The starting design was an antibody Fv, modelled against the strands of a DUF4440 domain-containing protein from Microbacteriaceae.

Target sequence: MTTRDDQGRSVDQAQEALHEAMRGGDVSHLRELLYEGLAFELPGESVIGRAADLDAHASGATRFDKLSELHRSTLEHDGHGRTSSLVDIVVFDGGHRIEARMMYRRYWSIIEGRWQVVAGSAEPSA

Starting design: VH: QVQLVESGGNVVQPGRSLRLSCTASGFTFSDYTMHWVRQAPDKGLEWVAIIIYRVDIKFYADSVKGRFTISRDNSKDTLYLQMNSLRAEDTAVYYCAKGYKGRGPYYYMDVWGQGTTVTVSS VL: DIQMTQSPSTLSASVGDRVTITCRASQSVYDLLAWYQQKPGKAPKLLIYKASNLQSGVPSRFSGSGSGTEFTLTISGLQPDDFATYYCQQAEPPSTFGQGTKVEIK

Predicted complex (target, then binder):
């Protein structure tokens, strides 16, 4: 299982560390895994950056009660990578419990010796 | 009007190099993921390479990895494919193609150029 | 790599026919599938994205369906402009295309 010490070894391990940080609301670890210039596309084509994502976790506006990965696909090339994850989530947001199956697609680069997400998207899946 | 125009195709001997260019207009070039796709004579489509919008992330088909390099110059709205160590199997029409903004930088190619022809023969 | 297999390879049809082209993936591609039309000497044209979404400007006689490993492109009421070769694409890098289906006049 991926730890903070192992997160920089492969994009697969970094993806696992990211999901663990999301499950636990670990803002410190999320900051290490997300590039400062992150551009992440939400459903409906809106884009958020790292600061907005970290603020949602830090404030408790977003809390994952469940994040279960059903499938993962990775590609790694010369310090760059992509990950695709099909995930069942239960998120508590603004007093509402929301259940969804999501496809997360992320592009990663090694930056300052660490795998960091630089771009990606999330959208509902059937 | 979104438009892509490829150039640089030529007839060359195996082992030589070529650089293809694709000039874009009608959209904010830097906001879009770009692709190269090729089609050998009387054959189907083969994806070649992708460069992700706003970041310098690139992926290649196994058949060209190590020999081809995709790049872009956002100041000139131009996409490039540097093709080294060319082989007979690289003979094809090469298309550049624009990805969707906002549908993930790696998905679908909604606008294609007219293509430029590369022939590699001894 | 994910292999995409189209059937049939060639299809003969008349104007007005309903035609169906299938695309099978060697492993699940979920809904990450597109369909393209290509006429001789021309670049491909996007028809369908995300398995079932019609691209802007494409006639409504084109429709797509499926998920996972089995996908279908349907043309309802074939028109003279529809005689072409059709390709499916799984879009995740490294992206792959089916071998193509040529739709010919009967």
């Amino acid at each position: 299982m991926t730890t903070r010490d192992d997160q920089g070894r492969s994009v697969d391990q970094a993806q696992e560390a990211l999901h663990e940080a999301m499950r636990g609301g670990d803002v410190s670890h999320l900051r290490e895994l997300l590039y400062e210039g992150l551009a992440f596309e939400l459903p409906g084509e809106s884009v958020i950056g790292r600061a907005a994502d970290l603020d949602a976790h830090a404030s408790g506006a977003t809390r994952f009660d469940k994040l279960s990965e059903l499938h993962r696909s990775t590609l790694e090339h010369d310090g760059h990578g992509r990950t695709s994850s099909l995930v069942d989530i239960v998120v508590f947001d603004g007093g509402h419990r929301i259940e969804a199956r999501m496809m997360y697609r992320r592009y990663w680069s090694i930056i300052e010796g660490r795998w960091q997400v630089v771009a990606g998207s999330a959208e509902p899946s059937a | 009007q979104v438009q892509l125009v490829e150039s640089g195709g030529n007839v060359v001997q195996p082992g030589r190099s070529l650089r293809l260019s694709c000039t874009a207009s009608g959209f904010t070039f830097s906001d879009y993921t770009m692709h190269w796709v090729r089609q050998a004579p009387d054959k189907g489509l083969e994806w070649v390479a992708i460069i992700i919008y706003r970041v310098d992330i690139k992926f290649y088909a196994d058949s060209v990895k190590g020999r081809f390099t995709i790049s872009r110059d956002n100041s000139k709205d131009t996409l490039y494919l540097q093709m080294n160590s060319l082989r007979a199997e690289d003979t094809a029409v090469y298309y550049c193609a624009k990805g969707y903004k906002g549908r993930g930088p790696y998905y679908y190619m909604d606008v294609w150029g007219q293509g430029t022809t590369v022939t590699v023969s001894s | 790599d994910i292999q995409m297999t189209q059937s049939p390879s060639t299809l003969s049809a008349s104007v007005g026919d309903r035609v169906t082209i299938t695309c099978r993936a060697s492993q699940s591609v979920y809904d990450l599938l597109a369909w393209y039309q290509q006429k001789p000497g021309k670049a491909p044209k996007l028809l369908i994205y995300k398995a079932s979404n019609l691209q802007s400007g494409v006639p409504s006689r084109f429709s797509g369906s499926g998920s996972g490993t089995e996908f279908t492109l349907t043309i309802s009421g074939l028109q003279p402009d529809d005689f072409a070769t059709y390709y499916c694409q799984q879009a995740e890098p490294p992206s792959t295309f089916g071998q193509g289906t040529k739709v010919e006049i009967k």

Structures and outcomes alike were computed rather than measured, each edit being judged by how convincing the modelled interface looked. Binder residues carry H: or L: for the heavy or light chain, numbered sequentially along each, and target residues have no prefix.

From CDR-H2, H:Ile52, H:Ile57 and H:Phe59 gathered around the target's Tyr107, while H:Val55 lay against Val118. In CDR-H3, H:Pro105 also met Tyr107, and the backbone of H:Gly104 hydrogen-bonded to Glu41. The light chain was more polar: L:Tyr30 hydrogen-bonded to His71, L:Lys50 paired with Glu123, and L:Glu92 formed salt bridges with Arg82 and Arg105.

The first mutant had valine in place of H:Ile52 and glutamine in place of H:Tyr106, which presumably made it a better binder than the start. Valine, one carbon smaller, kept the CDR-H2 contact with Tyr107. In CDR-H3, glutamine grazed that same ring, where tyrosine had made no lasting contact. These small shifts did not explain the gain, but both edits were carried forward into the parent, the best design so far.

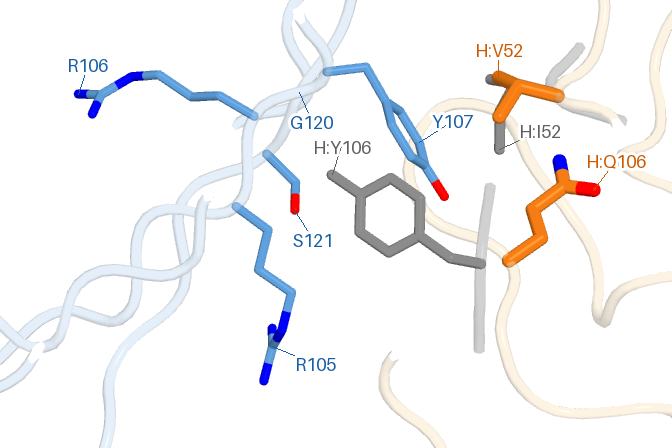
Valine at H:52 and glutamine at H:106 near Arg105, Arg106 and Tyr107, with old side chains gray, new ones orange and target residues blue. Here and below, any dashes link polar atoms that lie close in one sampled model; some don't hold up in repeat predictions, and the text doesn't count them.

With histidine in place of H:Tyr107 and threonine in place of L:Pro94, predicted binding went down. Histidine hydrogen-bonded to the target's Tyr107, which the tyrosine had only brushed, and threonine kept the CDR-L3 contact with Leu75. The contacts gave no reason for the decline, and the parent stayed.

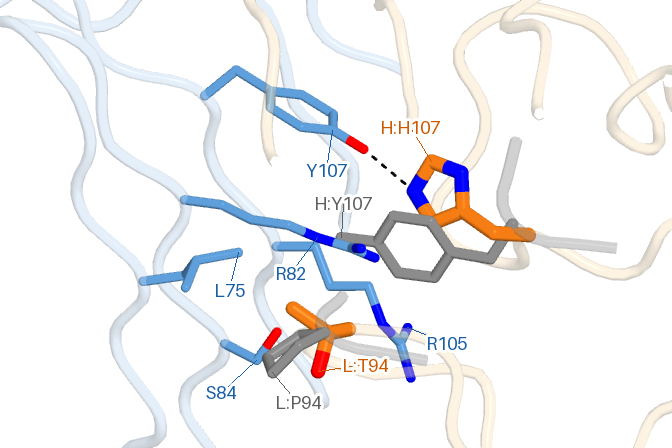
Histidine at H:107 and threonine at L:94, with Leu75, Arg82 and Tyr107.

Leucine in place of both H:Ile57 and L:Tyr30 was predicted to weaken binding greatly, and the mutant could not be placed reliably. The isoleucine had rested on His80 and Tyr107, while the CDR-L1 tyrosine had lain against His71, Leu86 and Met103. Leucine could not supply the tyrosine's hydrogen bond to His71, though either edit might have been responsible.

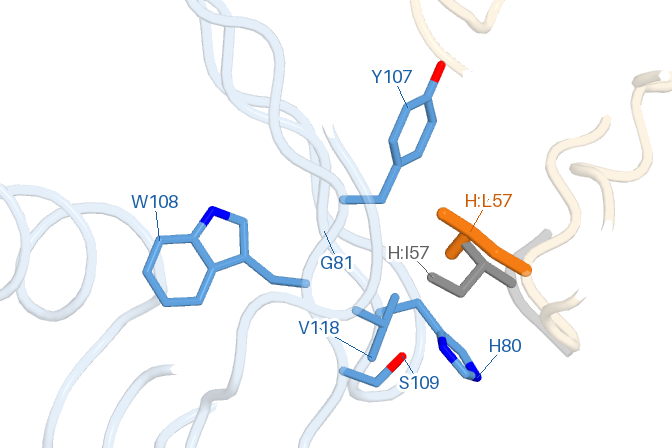
Leucine at H:57 beside His80, Tyr107 and Val118.

Glutamate in place of H:Asp56, with alanine in place of L:Pro94, was computed to be highly unfavorable for binding and left the pose uncertain. The CDR-H2 aspartate had only skimmed His80, and the proline had leaned on Leu75. Both residue types can shape turns, so altered loops were a possible cause.

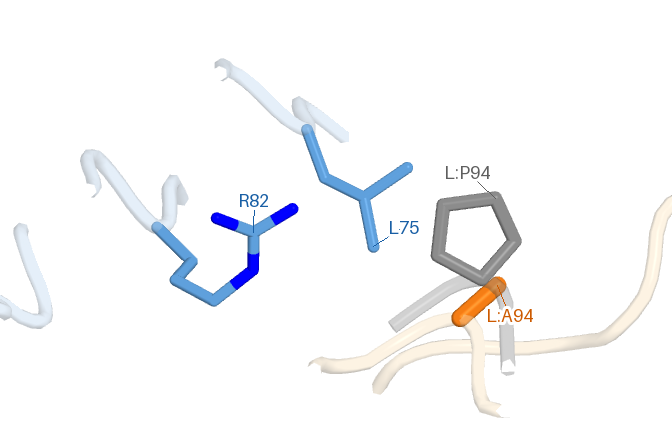
Alanine at L:94, with Leu75 and Arg82.

The mutant with valine in place of L:Leu32 and aspartate in place of L:Lys50 was expected to bind less strongly than the parent. The shorter valine hardly reached Arg105, on which leucine had rested, and H:Pro105 lost its hold on that arginine too. In CDR-L2, aspartate gave up the salt bridge to Glu123. These losses apparently outweighed a regained bridge from L:Glu92 to Arg105 and a new hydrogen bond from H:Tyr107.

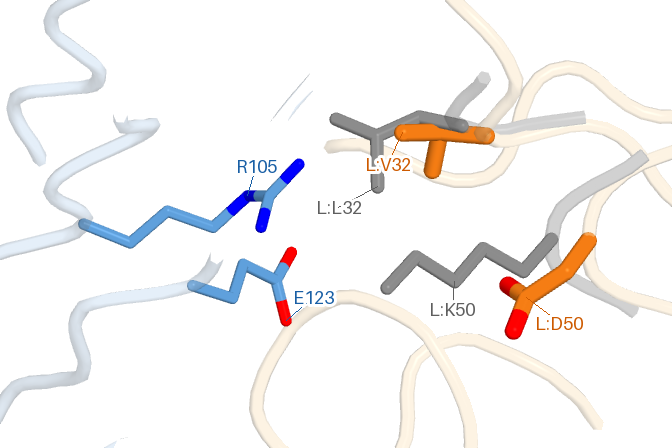
Valine at L:32 and aspartate at L:50, with Arg105 and Glu123.

Glutamate in place of H:Asp56, now with methionine in place of H:Phe59, appeared to impair predicted binding severely. No dependable pose emerged. The phenylalanine had covered a patch running from Leu75 across His80, Gly81 and Arg82 to Tyr107, which a flexible chain might fill poorly. However, the glutamate had also been present in an earlier large decline.

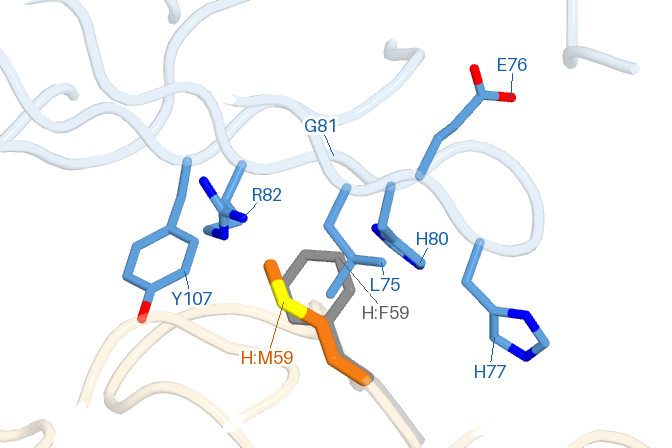
Methionine at H:59, laid onto the parent's pose near Leu75, Arg82 and Tyr107.

Arginine in place of H:Tyr107, the sole edit in the next mutant, presumably made the binder far inferior to the parent. The tyrosine had sat loosely by Arg82, Arg105 and the target's Tyr107. The mutant found no settled position, plausibly because it brought a positive charge close to those arginines.

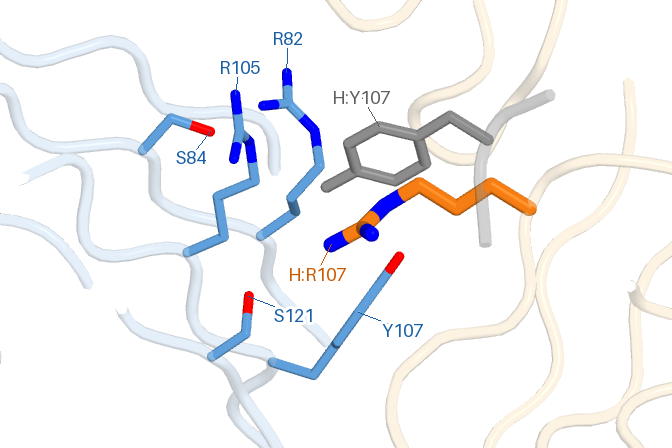
Arginine at H:107 among Arg82, Arg105 and Tyr107.

When leucine was put in place of H:Phe59 and histidine in place of H:Lys101, predicted binding fell steeply and the placement became unreliable. Leucine lacked the flat ring that had spanned Leu75 to Tyr107. Histidine, shorter and mostly neutral, was a poor substitute in the CDR-H3 lysine's salt bridge with Glu45. Either loss could have mattered.

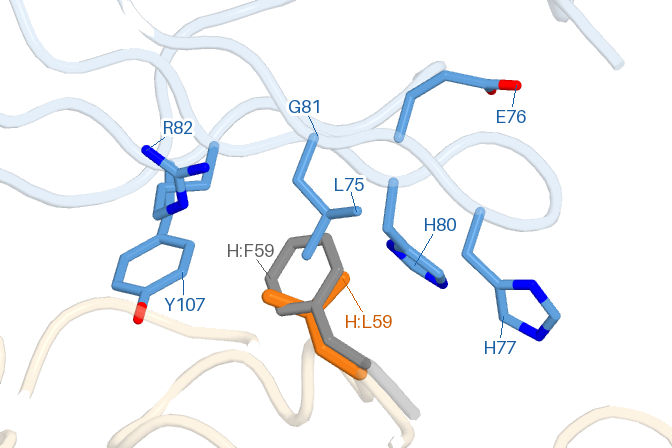
Leucine at H:59, with Leu75, Gly81, Arg82 and Tyr107.

Valine in place of L:Lys50 and lysine in place of L:Glu92 were together predicted to weaken binding drastically, leaving no trustworthy pose. Valine could not pair with Glu123. The CDR-L3 glutamate had bridged to Arg82 and hydrogen-bonded to Ser84, so reversing its charge probably turned attraction into repulsion.

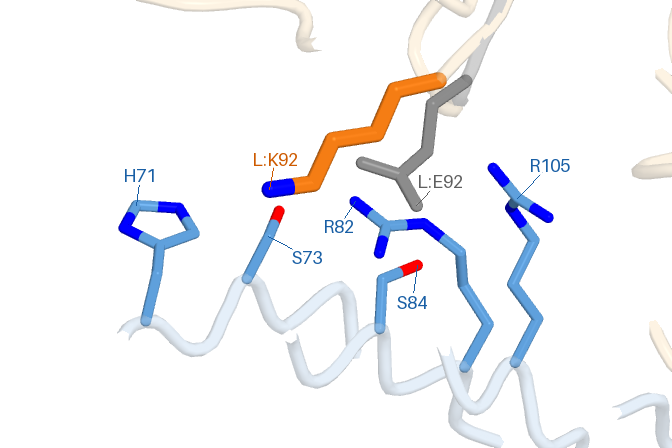
Lysine at L:92, laid onto the parent's pose beside Arg82, Ser84 and Arg105.

For leucine in place of H:Val52 with glutamate in place of H:Tyr53, the computed effect on binding was strongly unfavorable, and the complex was poorly defined. Valine had sat against Tyr107, and the tyrosine had lightly met Ala39 and Ala119. Leucine may have fitted worse than the beta-branched valine and isoleucine, or the new charge may have been ill suited to those alanines.

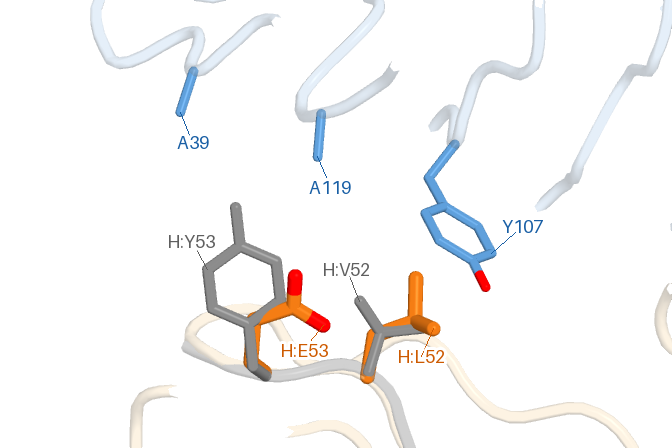
Leucine at H:52 and glutamate at H:53, laid onto the parent's pose with Ala39, Tyr107 and Ala119.

A mutant with phenylalanine in place of H:Tyr107 and aspartate in place of L:Lys50 was modelled as binding far less strongly than the parent. It removed a hydroxyl near Arg82, Arg105 and Tyr107, along with the lysine that paired with Glu123, and could not be positioned with confidence. The same aspartate had cost less alongside valine at L:32, hinting that the hydroxyl mattered.

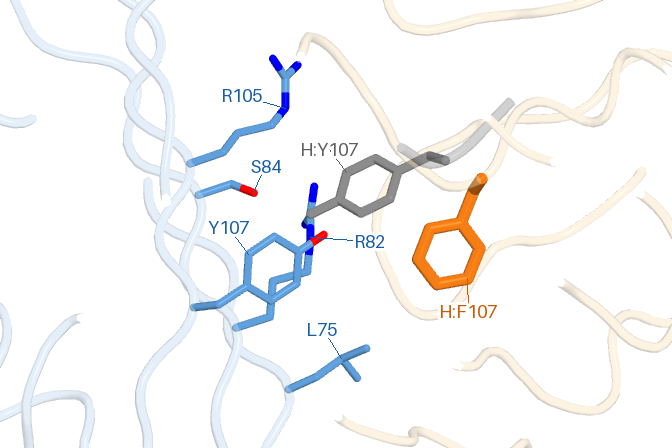
Phenylalanine at H:107, with Arg82, Arg105 and Tyr107.

Leucine in place of H:Gly104 and phenylalanine in place of H:Pro105 appeared to improve predicted binding. Glycine had only skirted Tyr107 and Gly120, whereas leucine settled on Ala119. Phenylalanine kept the proline's contacts with Arg105 and Tyr107 and extended to Arg106, Gly120 and Ser121. The small residues from Ala119 to Ser121 probably left room for larger nonpolar side chains to bury more surface. H:Phe59 also reached His77, and H:Tyr107 hydrogen-bonded to the target's Tyr107. This mutant became the parent.

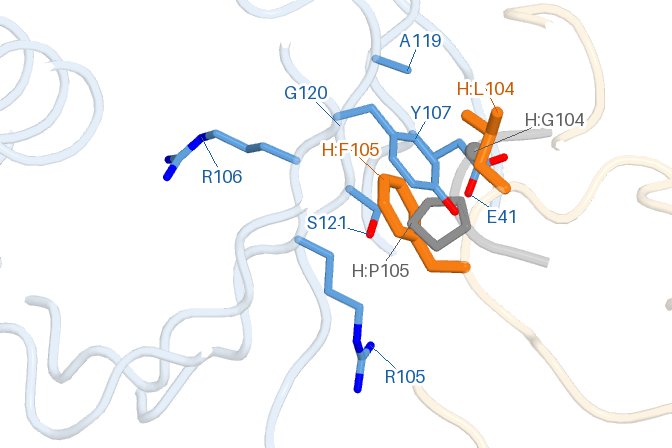
Leucine at H:104 and phenylalanine at H:105, with Arg105, Tyr107, Ala119, Gly120 and Ser121.

Leucine in place of H:Ile57, this time alone, presumably left the binder much inferior to the new parent. It stayed on Tyr107 but traded His80 for Val118. Around it, H:Val52 came off Tyr107, H:Val55 off Val118 and H:Phe59 off Leu75. Moving one branch point seemed to unsettle the whole CDR-H2 cluster, and new CDR-H3 contacts with Ala39 and Glu41 did not compensate.

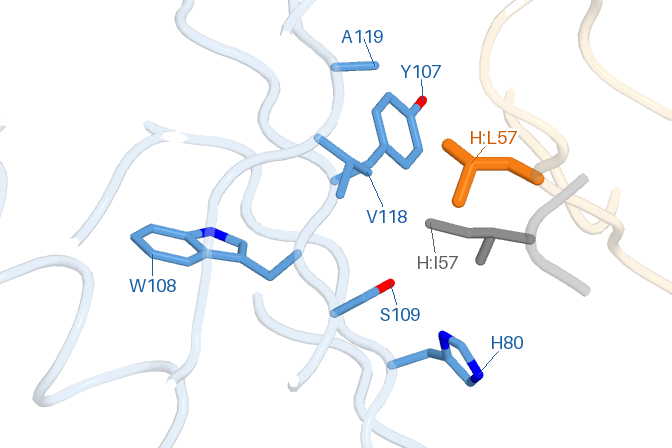
Leucine at H:57, with His80, Tyr107 and Val118.

With tyrosine in place of H:Gln106, restoring the starting residue, predicted binding went up. Neither side chain made steady contact with the target, but the backbone of H:Leu104 gained a hydrogen bond to Glu41, suggesting an indirect effect on the loop's shape. The edit was carried forward. It also hinted that valine at H:52 had driven the first gain, although the loop had changed since then.

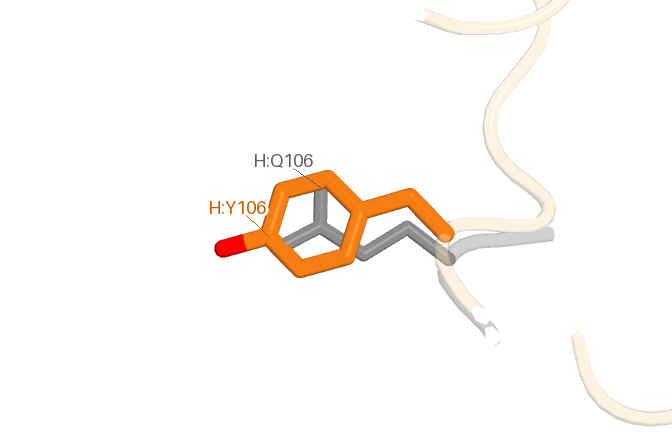
Tyrosine at H:106, with no target residue near enough to be drawn.

Serine in place of both H:Phe59 and L:Tyr30 was predicted to weaken binding sharply, and no reliable arrangement remained. One ring had covered Leu75, His77, Gly81, Arg82 and Tyr107, and the other His71 and Met103. Small polar serines were unlikely to replace either surface.

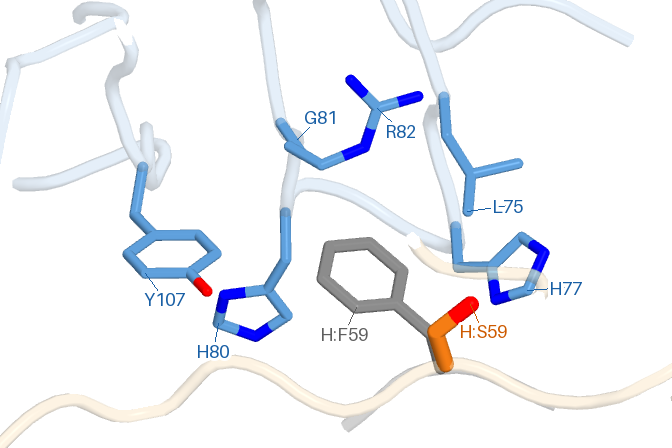
Serine at H:59, laid onto the parent's pose near Leu75, His77 and Tyr107.

Leucine in place of H:Val55, with tryptophan in place of H:Phe59, had a very unfavorable computed effect on binding. Leucine kept Val118 and reached Tyr107, while tryptophan retained the rest of the phenylalanine's patch but lost Tyr107. H:Arg54 left Ala39, and H:Leu104 left Glu41. The added bulk may have shifted the heavy chain, though neither edit was isolated.

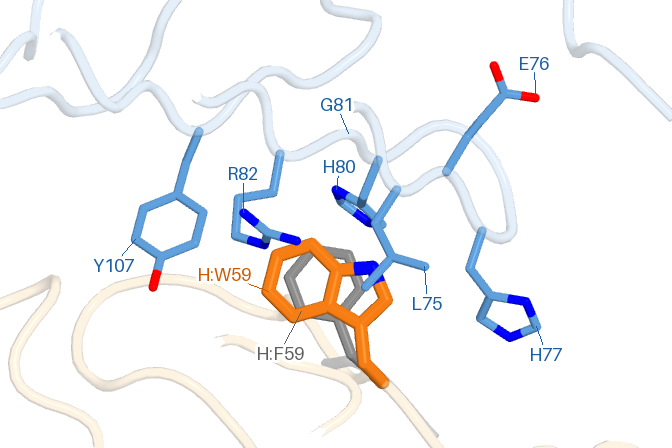
Tryptophan at H:59, with Leu75, His77, Arg82 and Tyr107.

The mutant with glycine in place of H:Lys101 and proline in place of H:Phe105 was expected to bind far more weakly than the parent. Neither lysine nor glycine steadily touched the target here. Proline merely grazed Tyr107, giving up the ring's reach across Arg105, Arg106, Gly120 and Ser121, and H:Leu104 lost its backbone hydrogen bonds to Glu41 and Tyr107. Losing the ring was the likelier cause, although glycine could have loosened the loop.

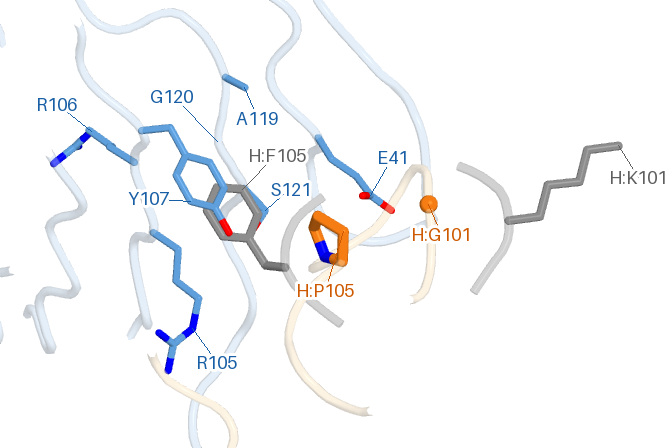
Glycine at H:101 and proline at H:105, with Glu41, Arg105, Tyr107 and Gly120.

The best design overall had valine in place of H:Ile52, leucine in place of H:Gly104 and phenylalanine in place of H:Pro105. It was predicted to bind far better than the start, with a confidently modelled interface.

Final design: VH: QVQLVESGGNVVQPGRSLRLSCTASGFTFSDYTMHWVRQAPDKGLEWVAIIVYRVDIKFYADSVKGRFTISRDNSKDTLYLQMNSLRAEDTAVYYCAKGYKGRLFYYYMDVWGQGTTVTVSS VL: DIQMTQSPSTLSASVGDRVTITCRASQSVYDLLAWYQQKPGKAPKLLIYKASNLQSGVPSRFSGSGSGTEFTLTISGLQPDDFATYYCQQAEPPSTFGQGTKVEIK

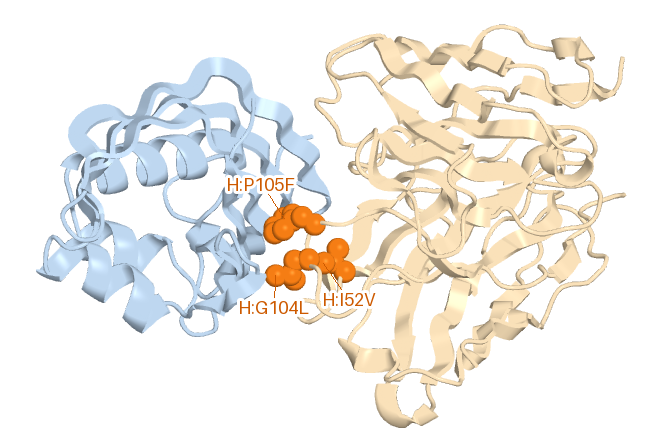
The final complex, with the target pale blue, the binder pale orange and side chains that differ from the start as orange spheres.

The predictions favored a closely fitted nonpolar cluster around the target's Tyr107: valine at H:52, isoleucine at H:57 and phenylalanine at H:59. In CDR-H3 they favored leucine at H:104 with phenylalanine at H:105, covering Ala119 to Ser121, followed by tyrosines at H:106 and H:107. The preferred light chain kept L:Tyr30 at His71, L:Leu32 on Arg105 and L:Pro94 on Leu75, with an acid at L:92 for Arg82 and Arg105 and a base at L:50 for Glu123.

The clearest things to avoid were leucine at H:57 and arginine at H:107, each very costly alone in the predictions. Replacing H:Phe59, removing the L:Tyr30 ring or reversing the charge at L:50 or L:92 was also disfavored, though only ever in combination with another edit.